# Editing a minibinder against ribosomal protein uL18

The target, large ribosomal subunit protein uL18: MAHGPRYKLAFRRRREGKTDYRARYKMVETGKSRLVVRITTYHVIAQIINVGMNGDETLVSAHSKQLQKMGWLGGTSNTAAAYLTGYLCGKRALKEGIEEAVLDIGLRPAIRGSKVFAALKGAVDAGLNVPHGESVLPDESRIRGEHIMEYAESLDEEELRKRFSKYLERGLSPVDLPEHFDEIKKRIDEEV

The starting design, an 88-residue minibinder: MEDYTDAELKAMARQRQLRALNAVYQARYLLQNGTDLTAEEIFKIVLAADYSFNVAALANGDPELREEFESLFEEVIELIFEKMDEED

Modelled complex:
């Protein structure tokens, strides 16, 4: 016997905005596991969550601070961290026997959309079955930071120190970023 | 027909927002006053609350509650990370 979720939440569509939140509400009540990515100022957080009438239950989680414990020296809220956090979440999901999920990004500001899709690609690359359009996934070269490496290689030392001070302070040369990324991804494979 | 009005959906959204907000306040209390729960257990509770809050916000939830929730969530996440560090 179900109440709220069994009752069709229907109201007349009047504008695009109302259509959006009605669709979102229905999606929550289907009971399928969700991959949810949260980008904060300093962190990327990924989870697999079950939606239920009696409450939502997070089954699996990962966050970019955990990447630091694995030796990640990059930023914790950028595209690379998003990918690696999604990858970690996906590996943990599979270890728990969770083989599929539906991406649930909500209507949060689109300016963070590429990071969400990087985390999606990470989860998919880890082996989690998450339906998606091929065109939404960022290029692997951008995720690995190859564009950052190439930019850094084009700078003289003064400009490099000026523009990449945070990387250098953490002990990571931006020209090493793609190799470092690959190392951390391998570390995730070994530890999950 | 079992149609909910816009007003009814907004009221339902607000109730979910308040329940989620309360869950994160309870997590803060546990983190600040001691608990047998692990940081991971609290983290999962807080993440589920965050999801529930944001789903409700899509149903035109209260923007003042959103600002309060975002501030609290950021604070509690840092407390959780501190507890994880202590457990290592």

In the starting model, binder helix 2 lay across the target's strands, with F43 and L47 on target I45, and Y51 among target V28, V36, I49, V51 and D104. Helix 1 met a helical patch at target K18 and Y25, while helix 3 ran from target R38 past H63 to K65 and K69. Every verdict on binding here, like every structure, came from computation rather than measurement.

## Round 1: K10E/N54R/I77L/F81I

Binder K10 had no stable partner, N54 grazed target R38 and R108, I77 grazed target I45, and F81 rested on target H43, H63 and K65. Predicted affinity rose over the start, making this the current lead.

E10 formed a salt bridge with target K18, L77 settled against target I45, and I81 lost target H43. R54 reached target L107, though close to the like charge of R38. An acid facing a basic patch plausibly helped, but the pose also shifted, and no single edit can take the credit.

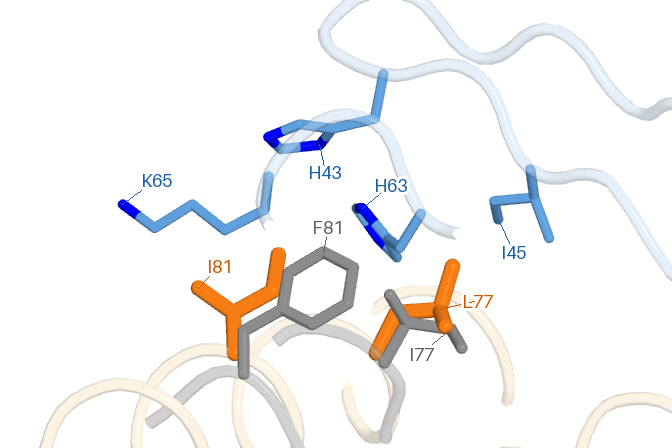
F81I and I77L beside target H43, I45, H63 and K65, with old side chains gray, new ones orange and target residues blue. Each close-up shows one of several predicted models, with close polar atoms joined by dashes; the text follows the consensus of the predictions, so the two can differ.

## Round 2: E2D/Y4R/F43I/D88E

In helix 2, F43 covered target I45, S61 and H63. Binder loop residues E2 and D88 paired with target K26 and K69, and Y4 made a backbone hydrogen bond to target R22. The set was predicted to be tolerated, without gain, so the current lead stayed.

D2 and R4 preserved those interactions, E88 lost the salt bridge, and I43 kept only target H63. New packing of binder M84 against target H63 and K65 may have compensated.

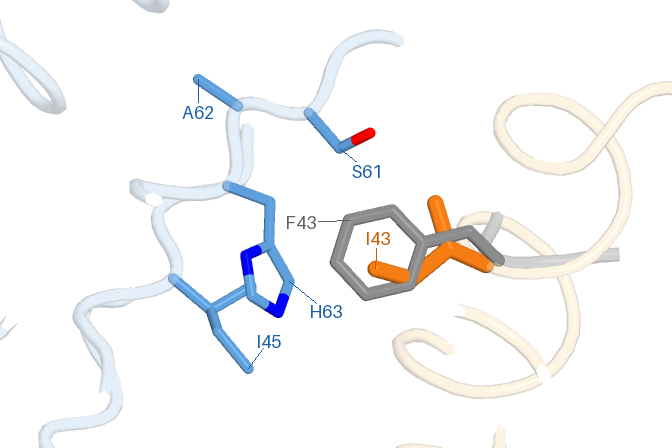
F43I with target I45, S61, A62 and H63.

## Round 3: L9V/E40Q/A56G/A59P

Binder L9 lay on target Y21 and R22, and A59 on target Y21; binder E40 and A56 made only glancing contact. Computed binding went down sharply.

Q40 gained hydrogen bonds to target S61 and Q66, but binder V9, V55 and P59 all left target Y21, and binder L58 lost target G17 and D20. Glycine and proline both disfavor helices and may have distorted the end of helix 2.

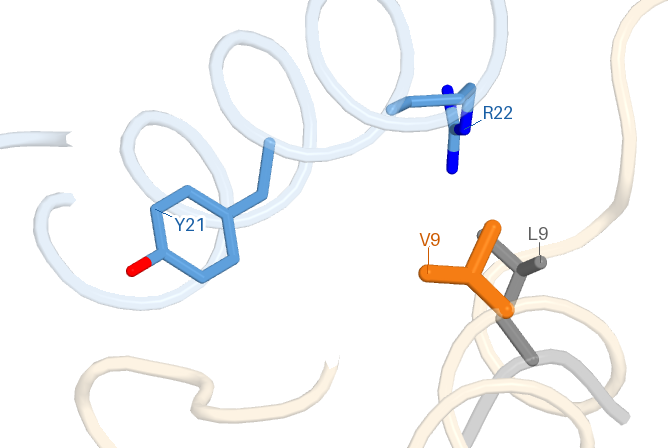
L9V with target Y21 and R22.

## Round 4: E10M/L47F/V55Y/I81H

In the current lead, E10 paired with target K18, L47 sat on target I45 and Q47, V55 on target Y21, and I81 on target H63 and K65. By the model, the variant was less likely to bind.

M10 lost the salt bridge, F47 stopped packing against target Q47, and Y55 moved to target R24. Binder L58 again slipped off target G17 and D20. A hydrogen bond from H81 to target H63 apparently could not repay these losses.

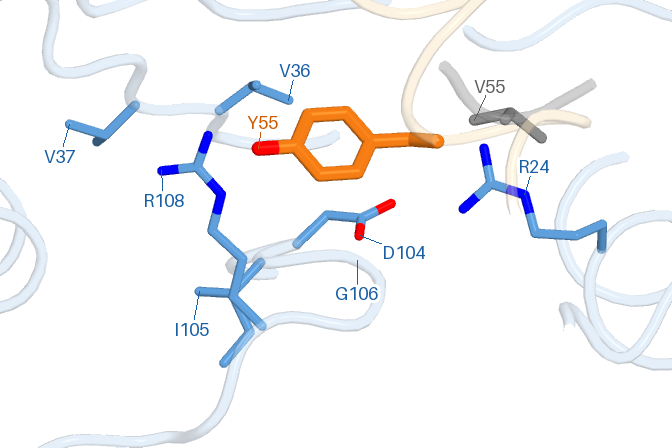
V55Y with target R24, V36, D104 and R108.

## Round 5: M1V/D6E/V55M/A59D

Binder M1 touched target R22 and Y25, while D6 leaned on target K18 and paired with R22. Binder V55 and A59 shared target Y21. These edits were predicted to be very damaging.

V1 and E6 found no lasting partners, and binder Y4 and E10 lost theirs, suggesting that the N-terminal region had loosened. D59 stayed on target Y21, but M55 only brushed target R24 and G106.

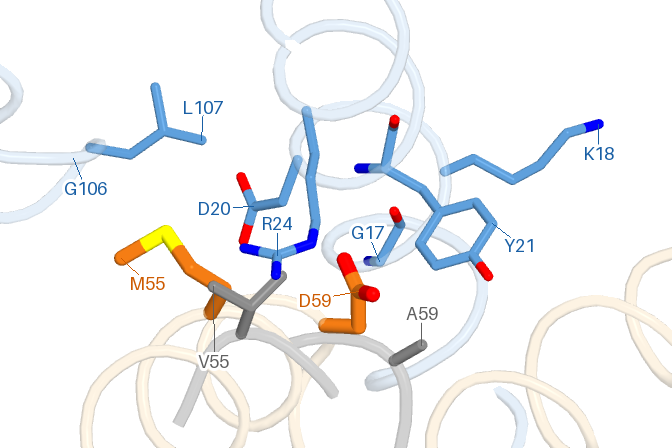
A59D and V55M with target Y21, R24, G106 and their neighbors.

## Round 6: L9A/E10Y/L47M/V55T

Binder L9 and V55 both contacted target Y21, E10 paired with target K18, and L47 lay on target I45 and Q47. Predicted affinity fell steeply.

The variant could not be placed reliably, so contacts offer no explanation. Losing an acid and some nonpolar surface at the same helical patch is one possible cause.

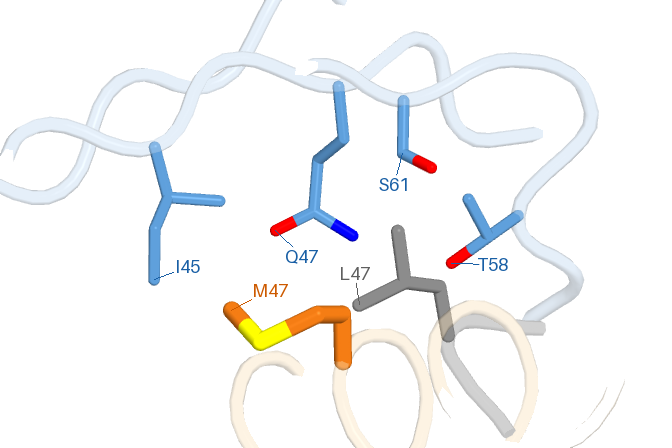
L47M with target I45, Q47, T58 and S61.

## Round 7: K44N/S52Y/A56K/L58R

Along helix 2, K44 hydrogen-bonded to target T58 and L59, S52 to target D56, and A56 grazed target Y21. Binder L58 nestled among target G17, D20, Y21, R24 and L107. The model made this variant far less likely to bind.

No trustworthy pose emerged. Larger residues at 52 and 56 may have crowded the interface, and arginine at 58 would bring positive charge near target R24.

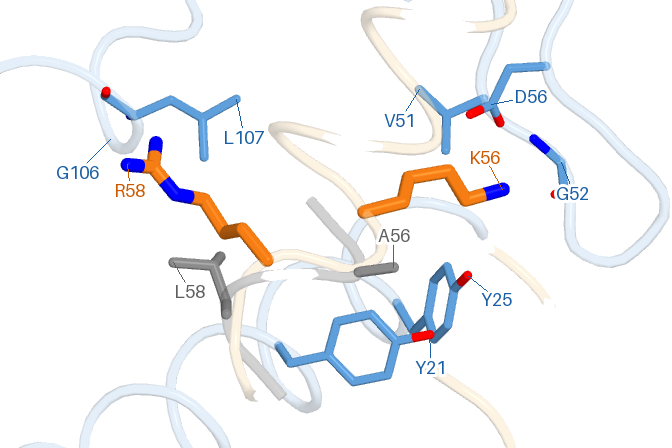
L58R and A56K, laid onto the earlier design's pose, with target Y21, Y25, D56 and L107.

## Round 8: R16E/R54A/V55P/A59M

Binder R16 hydrogen-bonded to target Y25 and paired with target D56. Binder R54 touched target L107, and V55 and A59 touched target Y21. Computed binding dropped a long way.

E16 switched to target Y21 and R24, A54 nearly lost target L107 as P55 moved onto it, and M59 reached target K18 as well as Y21. Binder D6 and E10 stopped packing on target K18. The charge reversal and a proline within helix 2 are both plausible culprits.

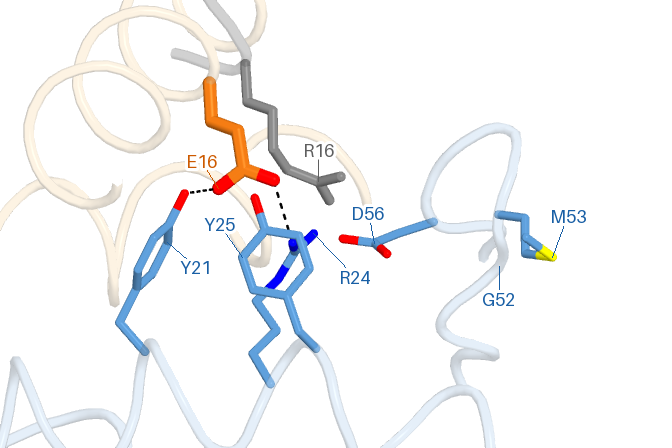
R16E with target Y21, R24, Y25 and D56.

## Round 9: M1K/F43Y/V55I/L58F

Binder M1 lay on target R22 and Y25, F43 on target I45, S61 and H63, and V55 and L58 around target Y21. Predicted affinity ended far below that of the current lead.

The pose was too uncertain to read. All three helix 2 edits added bulk, which these sites may not accommodate.

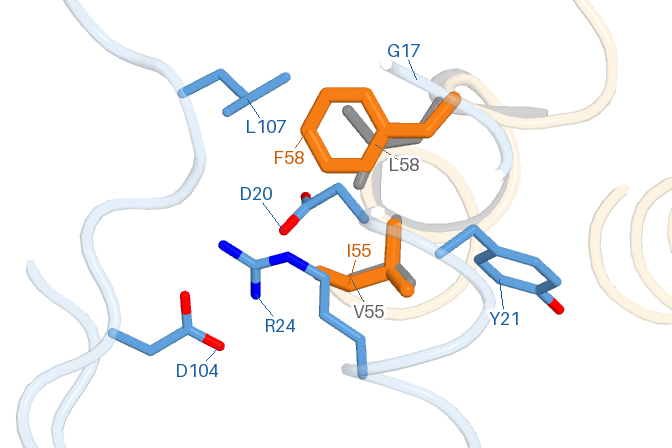
L58F and V55I with target G17, D20, Y21, R24 and L107.

## Round 10: A48V/Y51L/R54K/D85N

Binder Y51 hydrogen-bonded to target R24, R34 and D104, its ring against target V36, I49, V51 and L107. Binder A48 made a backbone hydrogen bond to target T58, R54 touched target L107, and D85 paired with target K65. The combination was predicted to be severely damaging.

The binder adopted a different pose: V48 and L51 had no stable contacts, K54 met target S165, K166 and E169, and N85 grazed target H147. Leucine cannot supply tyrosine's side-chain hydrogen bonds, so an anchor was probably lost.

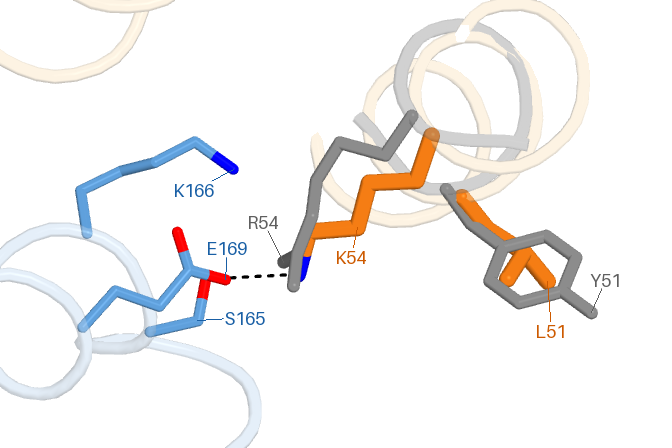
Y51L and R54K, with the old binder laid onto the new pose, near target S165, K166 and E169.

## Round 11: L9V/A13G/E40D/M84E

Binder L9 touched target Y21 and R22, A13 touched target Y21, E40 skimmed target S61 and Q66, and M84 made a backbone hydrogen bond to target K69. Computed binding went up, and the variant became the current lead.

E84 hydrogen-bonded to target H63 and Q66, and helix 3 gained packing on target H43 and I45. V9 added target K18, although binder E10 lost its salt bridge there; G13 and D40 made only faint contact. A better-seated helix 3 is a reasonable explanation, though no edit was isolated. L9V also appeared in round 3, so that loss probably depended on its companions.

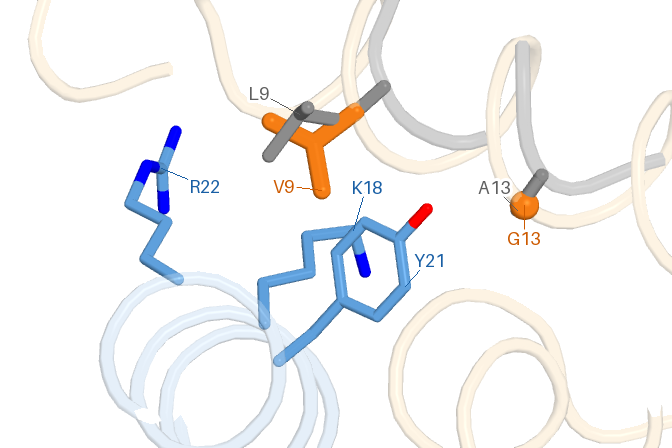
L9V and A13G with target K18, Y21 and R22.

## Round 12: E10N/A48R/Y51A/V55I

In the new current lead, E10 touched target K18, A48 met target T58, Y51 spanned the target site from V36 to D104, and V55 lay on target Y21 and R24. By the model, binding became much less likely.

There was no dependable pose to inspect. As in round 10, removing the tyrosine while enlarging residue 48 may have unseated helix 2.

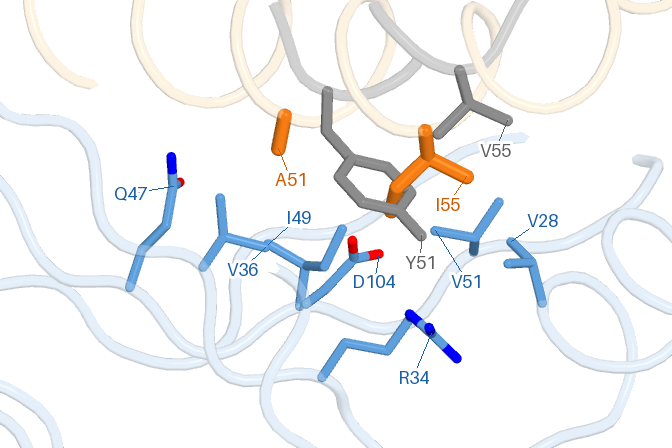
Y51A and V55I with target R34, V36, I49, V51 and D104.

## Round 13: G13F/K44L/A48H/L77D

Binder G13 grazed target Y21, K44 and A48 made backbone hydrogen bonds to target T58, and L77 rested on target H43. A large fall in predicted affinity followed.

The model could not settle on a placement. Histidine may have obstructed the close approach to target T58, and aspartate is a poor substitute for leucine in nonpolar packing.

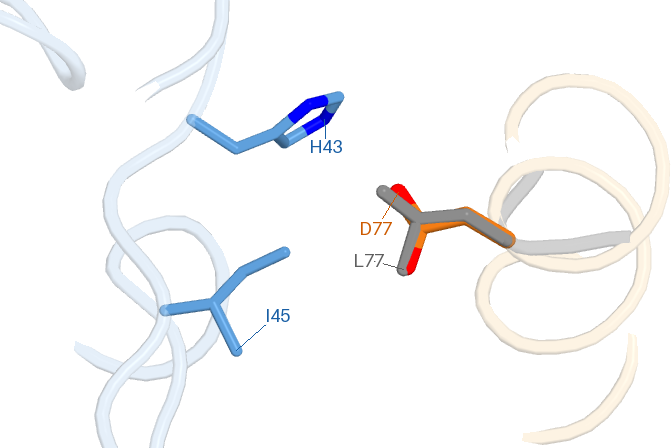
L77D, laid onto the earlier design's pose, with target H43 and I45.

## Round 14: M1Y/L58V/F73E/D88W

Binder M1 covered target Y21, R22 and Y25, and L58 covered target G17, D20, Y21 and L107. Binder F73 lay on target R38 and I45, and D88 paired with target K69. Computed binding declined heavily.

Y1 moved to target K26, V58 lost target D20 and Y21, and W88 touched target K69 without a salt bridge. E73 paired with target R38, but binder E70 lost that pairing, so packing seems to have been sacrificed for little electrostatic gain.

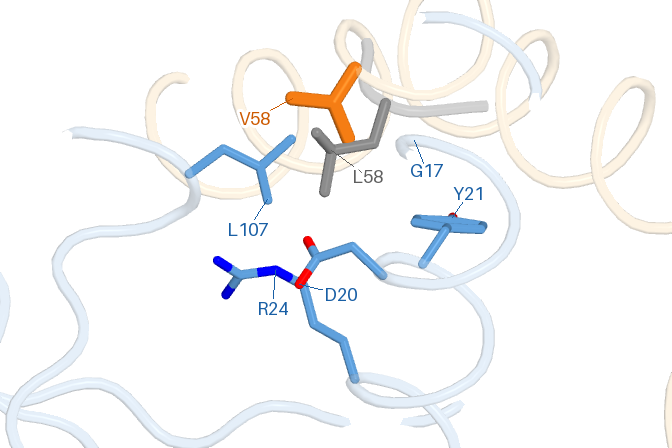
L58V with target G17, D20, Y21, R24 and L107.

## Round 15: V9K/E10A/F73L/L77F

Binder V9 sat among target K18, Y21 and R22, E10 on target K18, F73 on target R38 and I45, and L77 on target H43. The edits were predicted to be strongly damaging.

Without a reliable pose, the cause is uncertain. Helix 1 became more positive opposite a basic patch, and swapping the helix 3 residues may have spoiled their fit.

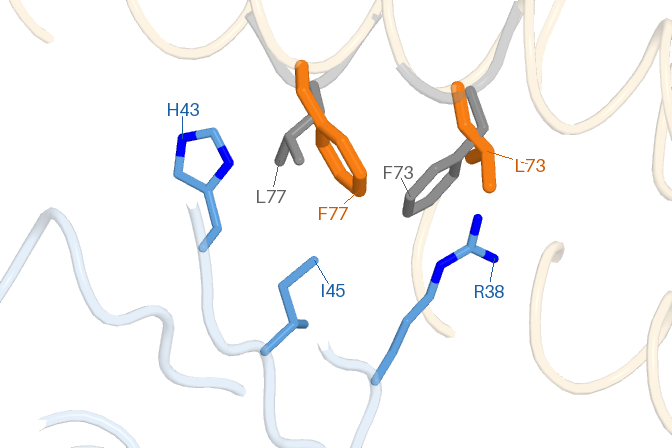
L77F and F73L, laid onto the earlier design's pose, with target R38, H43 and I45.

## The best design and what uL18 wants

The best design combined rounds 1 and 11, L9V/K10E/A13G/E40D/N54R/I77L/F81I/M84E. Its interface was confidently modelled, and its predicted affinity was far above the start.

Its sequence: MEDYTDAEVEAMGRQRQLRALNAVYQARYLLQNGTDLTADEIFKIVLAADYSFRVAALANGDPELREEFESLFEEVLELIIEKEDEED

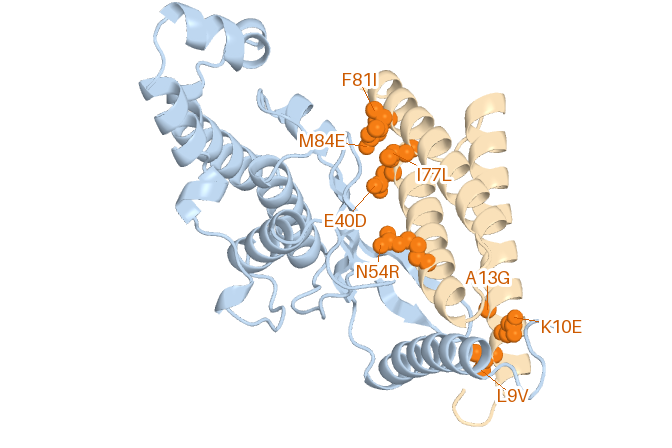
The whole final complex, with the target pale blue, the binder pale orange and side chains that differ from the start as orange spheres.

Since edits always came in groups, preferences at single positions remain inferences. On binder helix 2, the predictions favor tyrosine at 51, with its ring on target V36, I49 and V51 and hydrogen bonds to target R34 and D104. They favor nonpolar residues at 43 and 47 near target I45, a small residue at 48, and the close fit of V55, L58 and A59 around target Y21.

On the flanks, they favor acids facing the target's basic residues, nonpolar side chains at binder 73, 77 and 81, and a hydrogen-bonding glutamate at 84. They disfavor proline or added bulk on the contact face of helix 2, trimming Y51 or L58, extra positive charge opposite target K18 and R22, and acids in place of the packing residues at binder 73 and 77.